Scientist: The target is a NimA-like FMN-containing flavoprotein from Streptomyces, with this sequence: MYPNDGFRELERQECLRLLAQVPVGRIVHTRQALPAVLPVNFSLDSDGAVLLCTSAASELARAVDGTVVAFEVDEVDAVTHSGWSVVVTGAATVVRDPDEHERLTRTGPRSWAPSPEEVFVRIEPELITGRELVGGRSLYGVRLSP

The starting design is a 68-residue minibinder: MNFNELQQEFVSHLLYAGKLPLTPAEKREVDRIMNEFVAAAKRGDDRAAEEALRRLRSVLDRIEASRQ

Predicted starting complex, target first:
Amino acid sequence: MYPNDGFRELERQECLRLLAQVPVGRIVHTRQALPAVLPVNFSLDSDGAVLLCTSAASELARAVDGTVVAFEVDEVDAVTHSGWSVVVTGAATVVRDPDEHERLTRTGPRSWAPSPEEVFVRIEPELITGRELVGGRSLYGVRLSP
Amino acid sequence: MNFNELQQEFVSHLLYAGKLPLTPAEKREVDRIMNEFVAAAKRGDDRAAEEALRRLRSVLDRIEASRQ
């Protein structure tokens, strides 16, 4: 067993539960000429898919549609030095079904920069990994009060 | 490689690909290999997933070298 750097690997269901608690993540995708790591609001659909809202004119929707992306979410408590990170990998697609688009307009995530033509991107949770920083290993005071 | 390591390496390759000016044909080749990785990892075929990662890195290295 390799040394534990204060991390515990998380199971899929734990990852899904944590994803549901945080409204912002980072999408990682291929983009011509520039690295593309972008913070975005997201929500989970009922089947565990990651949902983003962006502008129809935006380069993001065009760049990710039909491609594999990674999506990272984390939360760290600076006082307890505990937290977690979850990465979802899977195919991203722009939602084209009008009924699905209308449903997401009512119940889905909101863009930080509203525009007259919003589109939704769906990322399938094909691969999920997660790590939890448990705080405190053999360090004084690192295992801060629960 | 375990599952977490496979996914972390894949993300590293996404970032590498994002730094390269890929032609449409190069992007299609990269996308194909990325899909092969995801499919293999999803079915638990670690050997196929590792092979896909090696091919992905090899393709990206060739593209980078061709810019010299």
């Amino acid at each position: 067993m390799y040394p534990n750097d204060g991390f515990r690997e998380l199971e899929r269901q734990e990852c899904l539960r944590l994803l549901a608690q945080v409204p912002v993540g980072r999408i990682v995708h291929t983009r011509q000429a520039l690295p593309a790591v972008l913070p975005v609001n997201f929500s989970l659909d009922s089947d565990g898919a990651v949902l983003l809202c962006t502008s129809a004119a935006s380069e993001l929707a065009r760049a990710v549609d039909g491609t594999v992306v990674a999506f990272e979410v984390d939360e760290v408590d600076a006082v307890t030095h505990s937290g977690w990170s979850v990465v979802v990998t899977g195919a991203a697609t722009v939602v084209r079904d009008p009924d699905e688009h209308e449903r997401l307009t009512r119940t889905g995530p909101r863009s930080w920069a509203p525009s007259p033509e919003e589109v939704f991107v769906r990322i399938e949770p094909e691969l999920i990994t997660g790590r939890e920083l448990v705080g405190g290993r053999s360090l004084y005071g690192v295992r801060l009060s629960p | 490689m375990n599952f977490n390591e496979l996914q972390q390496e894949f993300v590293s390759h996404l970032l590498y690909a994002g730094k390269l000016p890929l032609t449409p044909a190069e992007k299609r080749e990269v996308d194909r290999i990325m899909n092969e990785f995801v499919a293999a990892a999803k079915r638990g075929d670690d050997r196929a997933a590792e092979e896909a990662l090696r091919r992905l890195r090899s393709v990206l290295d060739r593209i980078e070298a061709s810019r010299q």

Where does it sit?

Colleague: Two of its helices lie across the target's strands and neighbouring loops. On helix 1, F3, N4 and Q7 gather around target T129, while F10, L14 and L15 cover a patch including target V28, V68, V69 and A70. Helix 2 lays M34, F37, V38 and A41 along target T30, V68, E126 and L127. All the structures, and the effects of every change, are computed rather than measured.

Scientist: How would you tag D31N, on helix 2: better, worse or a tie?

Colleague: Better, by prediction. The aspartate only grazes target T67, whereas the asparagine rests against it and hydrogen-bonds to the backbone of target G66 and V68. An amide can donate hydrogen bonds and a carboxylate cannot, which probably explains the gain. This design becomes the parent.

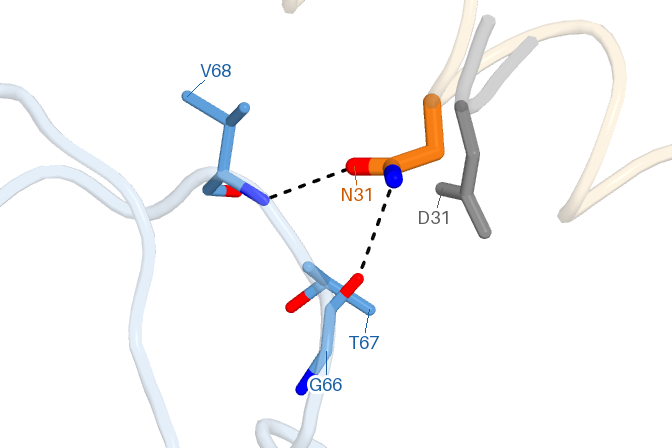
D31N beside target G66, T67 and V68, with the old side chain gray, the new one orange and target residues blue. Throughout, dashed lines are the polar contacts of just the one model drawn; the description keeps to bonds found in a majority of the models.

Scientist: Briefly, L14H/P21T/K27Y and binding?

Colleague: Predicted to impair it greatly. In the parent, L14 nestles against target V28, V69 and A70, while P21 and K27 hardly reach the target. The variant cannot be placed reliably. A polar histidine on that hydrophobic patch is a plausible cause, though the changes are not separated.

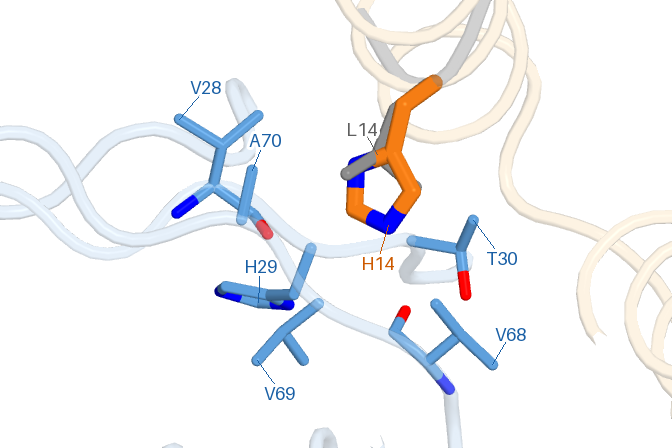
L14H, laid onto the parent's pose, among target V28, T30, V69 and A70.

Scientist: Is Q7T/G18W/P21Q a better binder than the parent?

Colleague: No, it is predicted to be far poorer. Binder Q7 hydrogen-bonds to target T89, T129 and the V87 backbone, and threonine may be too short to do so. Tryptophan could also crowd the target loop beside binder G18. With no dependable pose, both remain guesses.

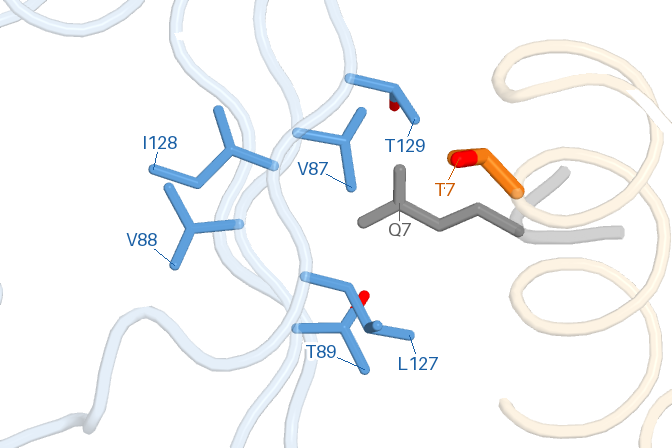
Q7T, laid onto the parent's pose, near target V87, T89 and T129.

Scientist: Is it fair to say N2S outperforms the parent?

Colleague: No, predicted performance is on par. Either side chain, in the loop before helix 1, only brushes target E9, so little seems to be at stake. The parent stays.

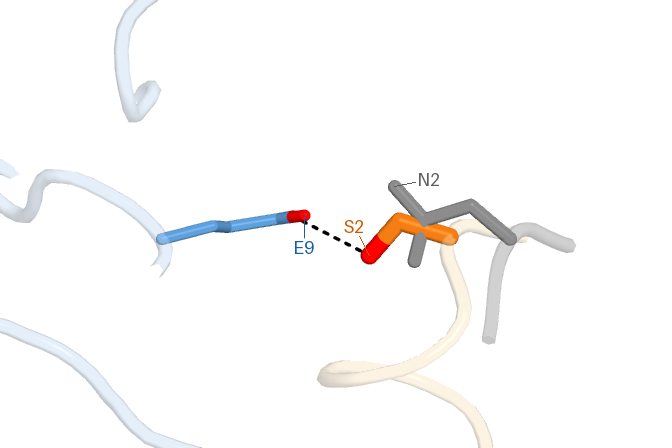
N2S beside target E9.

Scientist: Does L14M weaken or strengthen the grip?

Colleague: It weakens the modelled grip. Methionine keeps target V28 and V69 but trades A70 for T30. Elsewhere, binder N4 and P21 gain contacts, while binder K27 comes near the like-charged target R31. The altered fit or that repulsion may be the cost in this parent, which keeps its leucine.

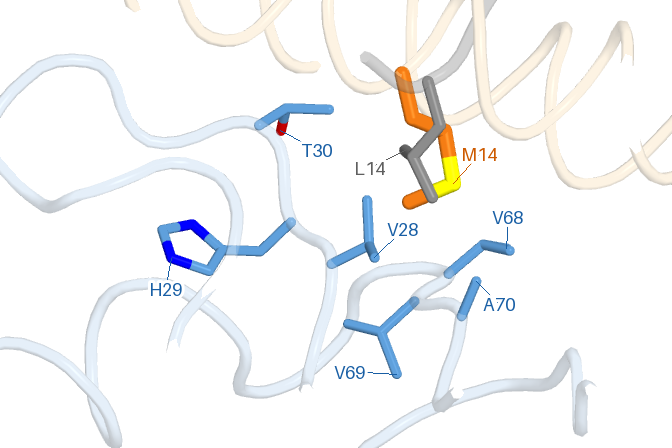
L14M among target V28, T30, V69 and A70.

Scientist: Better, worse or a tie for Q8K/P21I/L22D?

Colleague: Worse, as computed. Binder Q8 skims target R131, and P21 and L22, in the loop between the helices, skim target Q32. Lysine near arginine might be unfavorable, but the variant's placement is uncertain and these faint contacts do not explain the result.

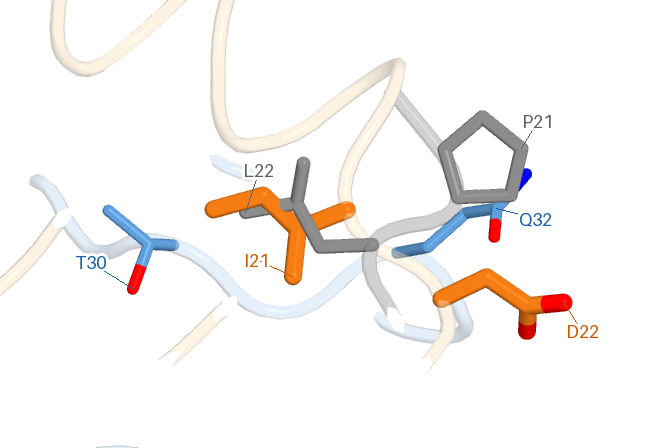
P21I and L22D near target T30 and Q32.

Scientist: What does Q8D/L15M/K42L do to binding?

Colleague: It impairs predicted binding severely. The parent's L15 leans on target V28, and its K42 forms a salt bridge with target E126. No trustworthy pose emerges, but leucine cannot keep that charge pair, which may be part of the loss.

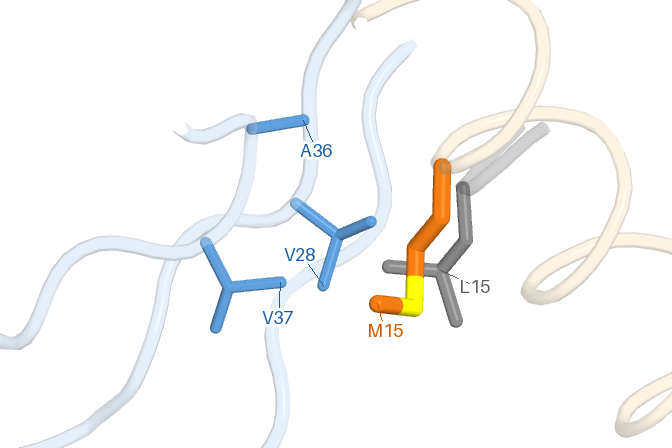
L15M beside target V28, A36 and V37.

Scientist: Does N31S make a better binder?

Colleague: No, a much poorer one in the prediction, with no settled pose. Serine is probably too short to reach the backbone of both target G66 and V68 as asparagine does. Taken with the aspartate result, this suggests that both reach and hydrogen-bond donation matter.

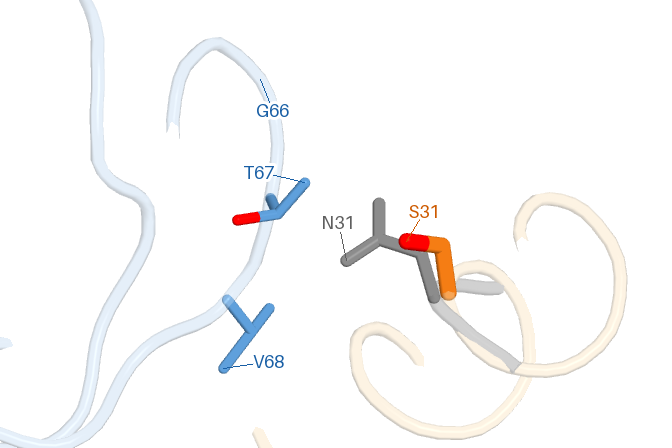
N31S beside target G66, T67 and V68.

Scientist: Would you say N2S/F3L/K27H outperforms the parent?

Colleague: Yes, by a large predicted margin. On helix 2, K27 scarcely meets target T30, whereas H27 hydrogen-bonds to it and lies against target T67. Binder L3 keeps the phenylalanine's contact with target T129 but gives up L127. Binder K19 gains a backbone hydrogen bond to target Q32, and binder N4 loses its bond to target E9. The histidine is an attractive explanation, but only N2S has appeared alone, as a tie. All three changes enter the parent.

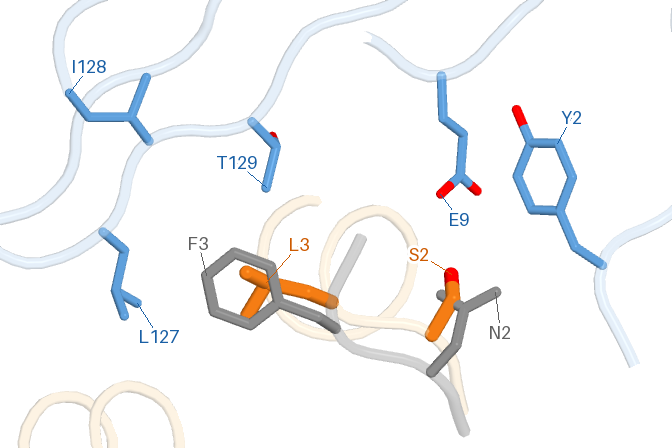
F3L and N2S near target E9, L127 and T129.

Scientist: Is the grip weaker or stronger with N4S/F10W/K19Q?

Colleague: It is expected to be much weaker. W10 adds target V69 and A70 to the phenylalanine's V68 and T89. However, S4 loses target E9 and R131, Q19 lacks the backbone bond to target Q32, and binder A17 and H27 each lose packing. The larger ring may displace its neighbours, though any of the three changes could contribute.

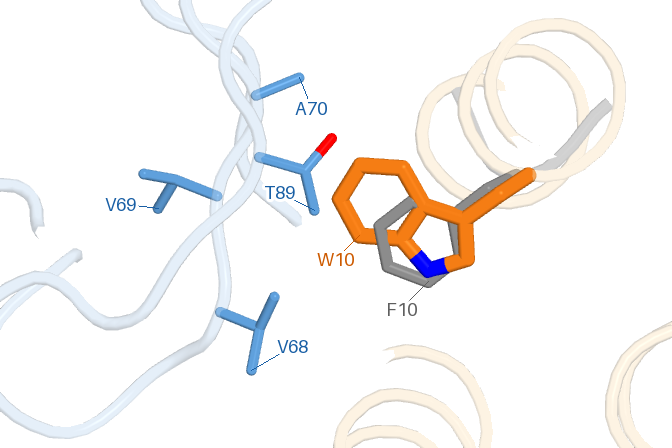
F10W against target V68, V69, A70 and T89.

Scientist: Which tag goes on N35R, on helix 2?

Colleague: A predicted tie. Asparagine just skirts target V68, while arginine reaches the backbone of target G66 with a hydrogen bond. Pinning down a long, flexible side chain may cancel that benefit. The parent keeps N35.

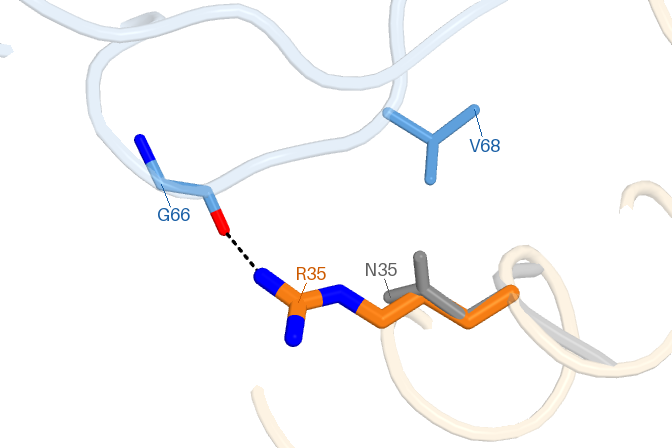
N35R near target G66 and V68.

Scientist: In short, N35L and binding?

Colleague: It impairs it in the model, even though leucine makes fuller contact with target V68. Since asparagine and arginine fare alike, this position may prefer a polar side chain.

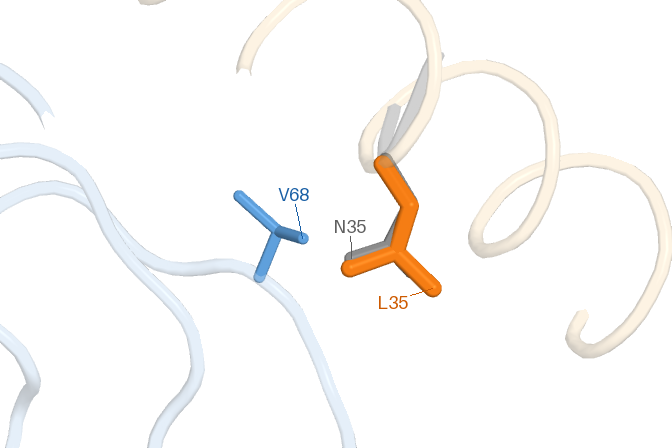
N35L beside target V68.

Scientist: Is the Q7V/Q8N/A41L version a better binder?

Colleague: No, it is computed to be poorer. V7 still touches target V87, but its side chain cannot make the glutamine's hydrogen bonds. N8 has no lasting contact, and L41 meets target L127 as alanine does. Binder N4 gains hydrogen bonds but leaves target T129, and binder F37 slips off target L127. Losing the Q7 network is a likely, though unisolated, cause.

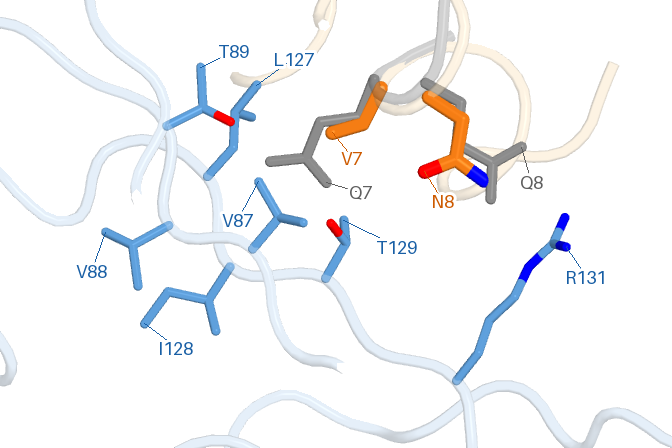
Q7V and Q8N near target V87, T89, T129 and R131.

Scientist: Is it true that F10Y/L14A/A41L outperforms the parent?

Colleague: No, it is predicted to underperform badly, and its position on the target is unresolved. Alanine would remove much of L14's cover over target V28, T30, V69 and A70, and tyrosine would add a hydroxyl near target V68 and T89. Either might hurt, and A41L cannot be excluded.

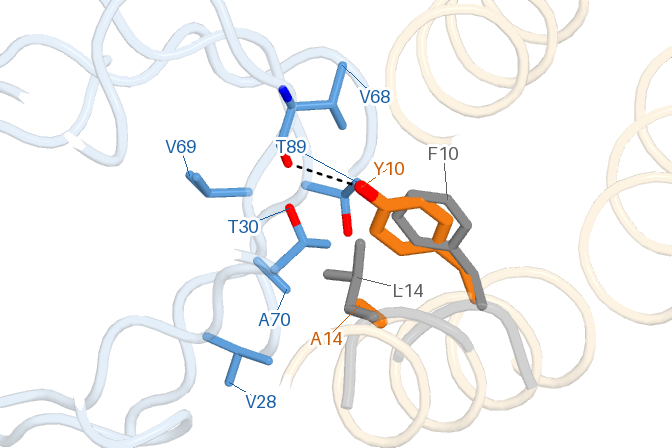
L14A and F10Y among target V28, V68, V69, A70 and T89.

Scientist: Does K19L/N35W/K42N loosen or tighten the grip?

Colleague: It loosens the predicted grip sharply. W35 settles onto target V68 and A91, but L19 loses the backbone bond to target Q32, and N42 replaces the salt bridge to target E126 with a hydrogen bond. The extra hydrophobic contact apparently does not repay the polar losses.

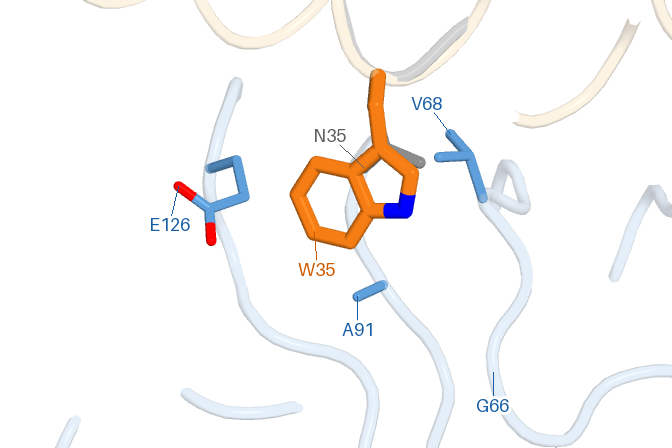
N35W near target G66, V68, A91 and E126.

Scientist: Better, worse or tied for G18F, near the end of helix 1?

Colleague: Far worse, by prediction. Glycine lies lightly against the target loop from H29 to Q32. Phenylalanine spreads over target R31, Q32, L34, P35 and A36, and binder K19 loses its backbone bond to Q32. The ring probably wedges helix and loop apart.

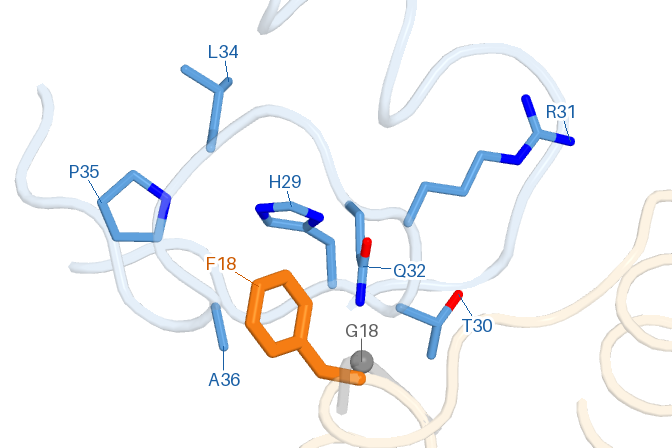
G18F beside target R31, Q32, L34, P35 and A36.

Scientist: And the effect of N4Y/L14M/G18A on binding?

Colleague: A predicted improvement. A18 fits against target T30 and A36, where glycine makes little contact. Y4 keeps target T129 and R131 but leaves E9, M14 keeps target V28, T30 and V69 but leaves A70, and binder H27 gains packing against target T30. Since L14M alone hurts an earlier parent, the other changes may supply the gain, or methionine may suit the new surroundings. All three are carried forward.

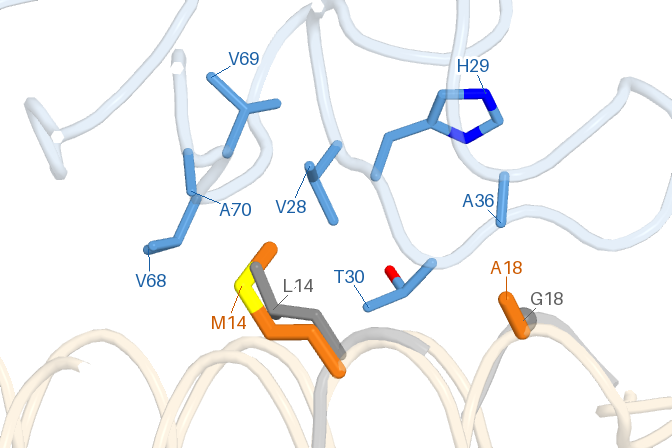
L14M and G18A among target V28, T30, A36 and V69.

Scientist: Does M14S give a better binder than this parent?

Colleague: No, the modelled binding is far poorer. Serine only grazes target V28, H29 and T30, and binder H27 loses its packing against T30, although binder Q7 gains a bond to the target T129 backbone. A small polar residue presumably leaves the hydrophobic patch unfilled.

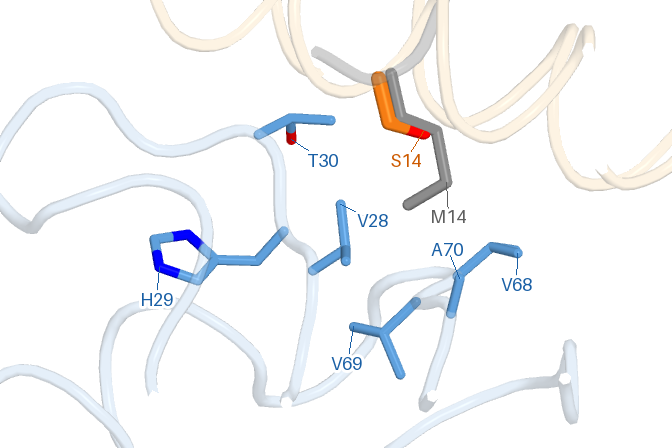
M14S among target V28, H29, T30 and V69.

Scientist: Can we say L3M/P21K/F37A outperforms the parent?

Colleague: No, it falls far short in the prediction. M3 keeps target T129 and K21 gains fuller contact with target Q32, but binder K19 loses its backbone bond there. A37 gives up only a faint contact with target L127. Removing a loop proline and a large aromatic might also unsettle the binder's fold, which the contacts cannot establish.

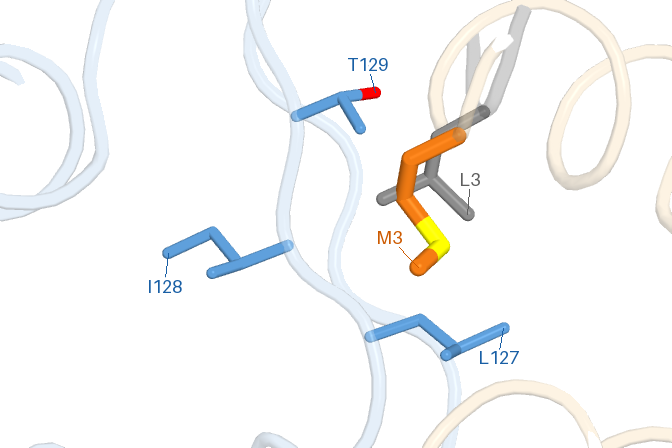
L3M near target L127, I128 and T129.

Scientist: Which design comes out best overall?

Colleague: The one carrying N2S/F3L/N4Y/L14M/G18A/K27H/D31N, which has a confidently modelled interface and is predicted to bind far better than the start: MSLYELQQEFVSHMLYAAKLPLTPAEHREVNRIMNEFVAAAKRGDDRAAEEALRRLRSVLDRIEASRQ

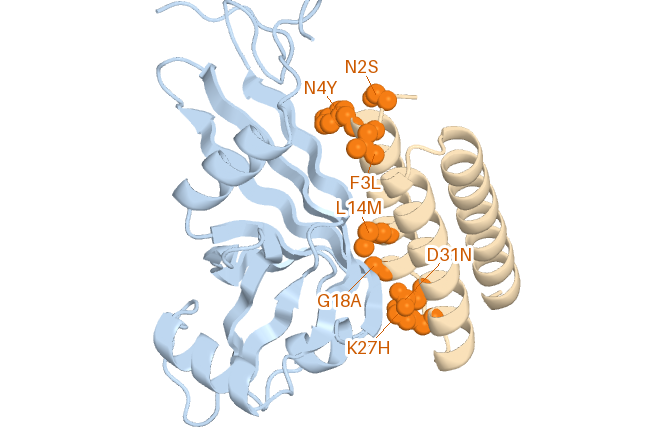
The final complex, with the target pale blue, the binder pale orange and side chains that differ from the start as orange spheres.

Scientist: So what does this target want from a binder?

Colleague: The predictions favor a hydrophobic centre flanked by well-placed hydrogen bonds. Binder F10, M14, L15 and M34 cover the surface around target V28, T30, V68 and V69, and position 14 calls for a sizeable nonpolar side chain such as leucine or methionine. Binder L3 and Y4 cover target T129, while binder V38 and A41 cover target L127.

Among the polar residues, the clearest preference is asparagine at binder position 31, bonding to the backbone of target G66 and V68. Support for the others comes from combined changes, so it is less certain: Q7 reaching target V87, T89 and T129, H27 bonding to target T30, and K42 pairing with target E126. Designs that lose the backbone bond between binder K19 and target Q32 also fare poorly.

Binder position 18 does best small, as glycine or alanine, and position 35 seems to do best polar. The predictions argue against a small polar residue at 14, a shorter or acidic one at 31, and bulk added at 18, where extra contact appears to come at the expense of fit.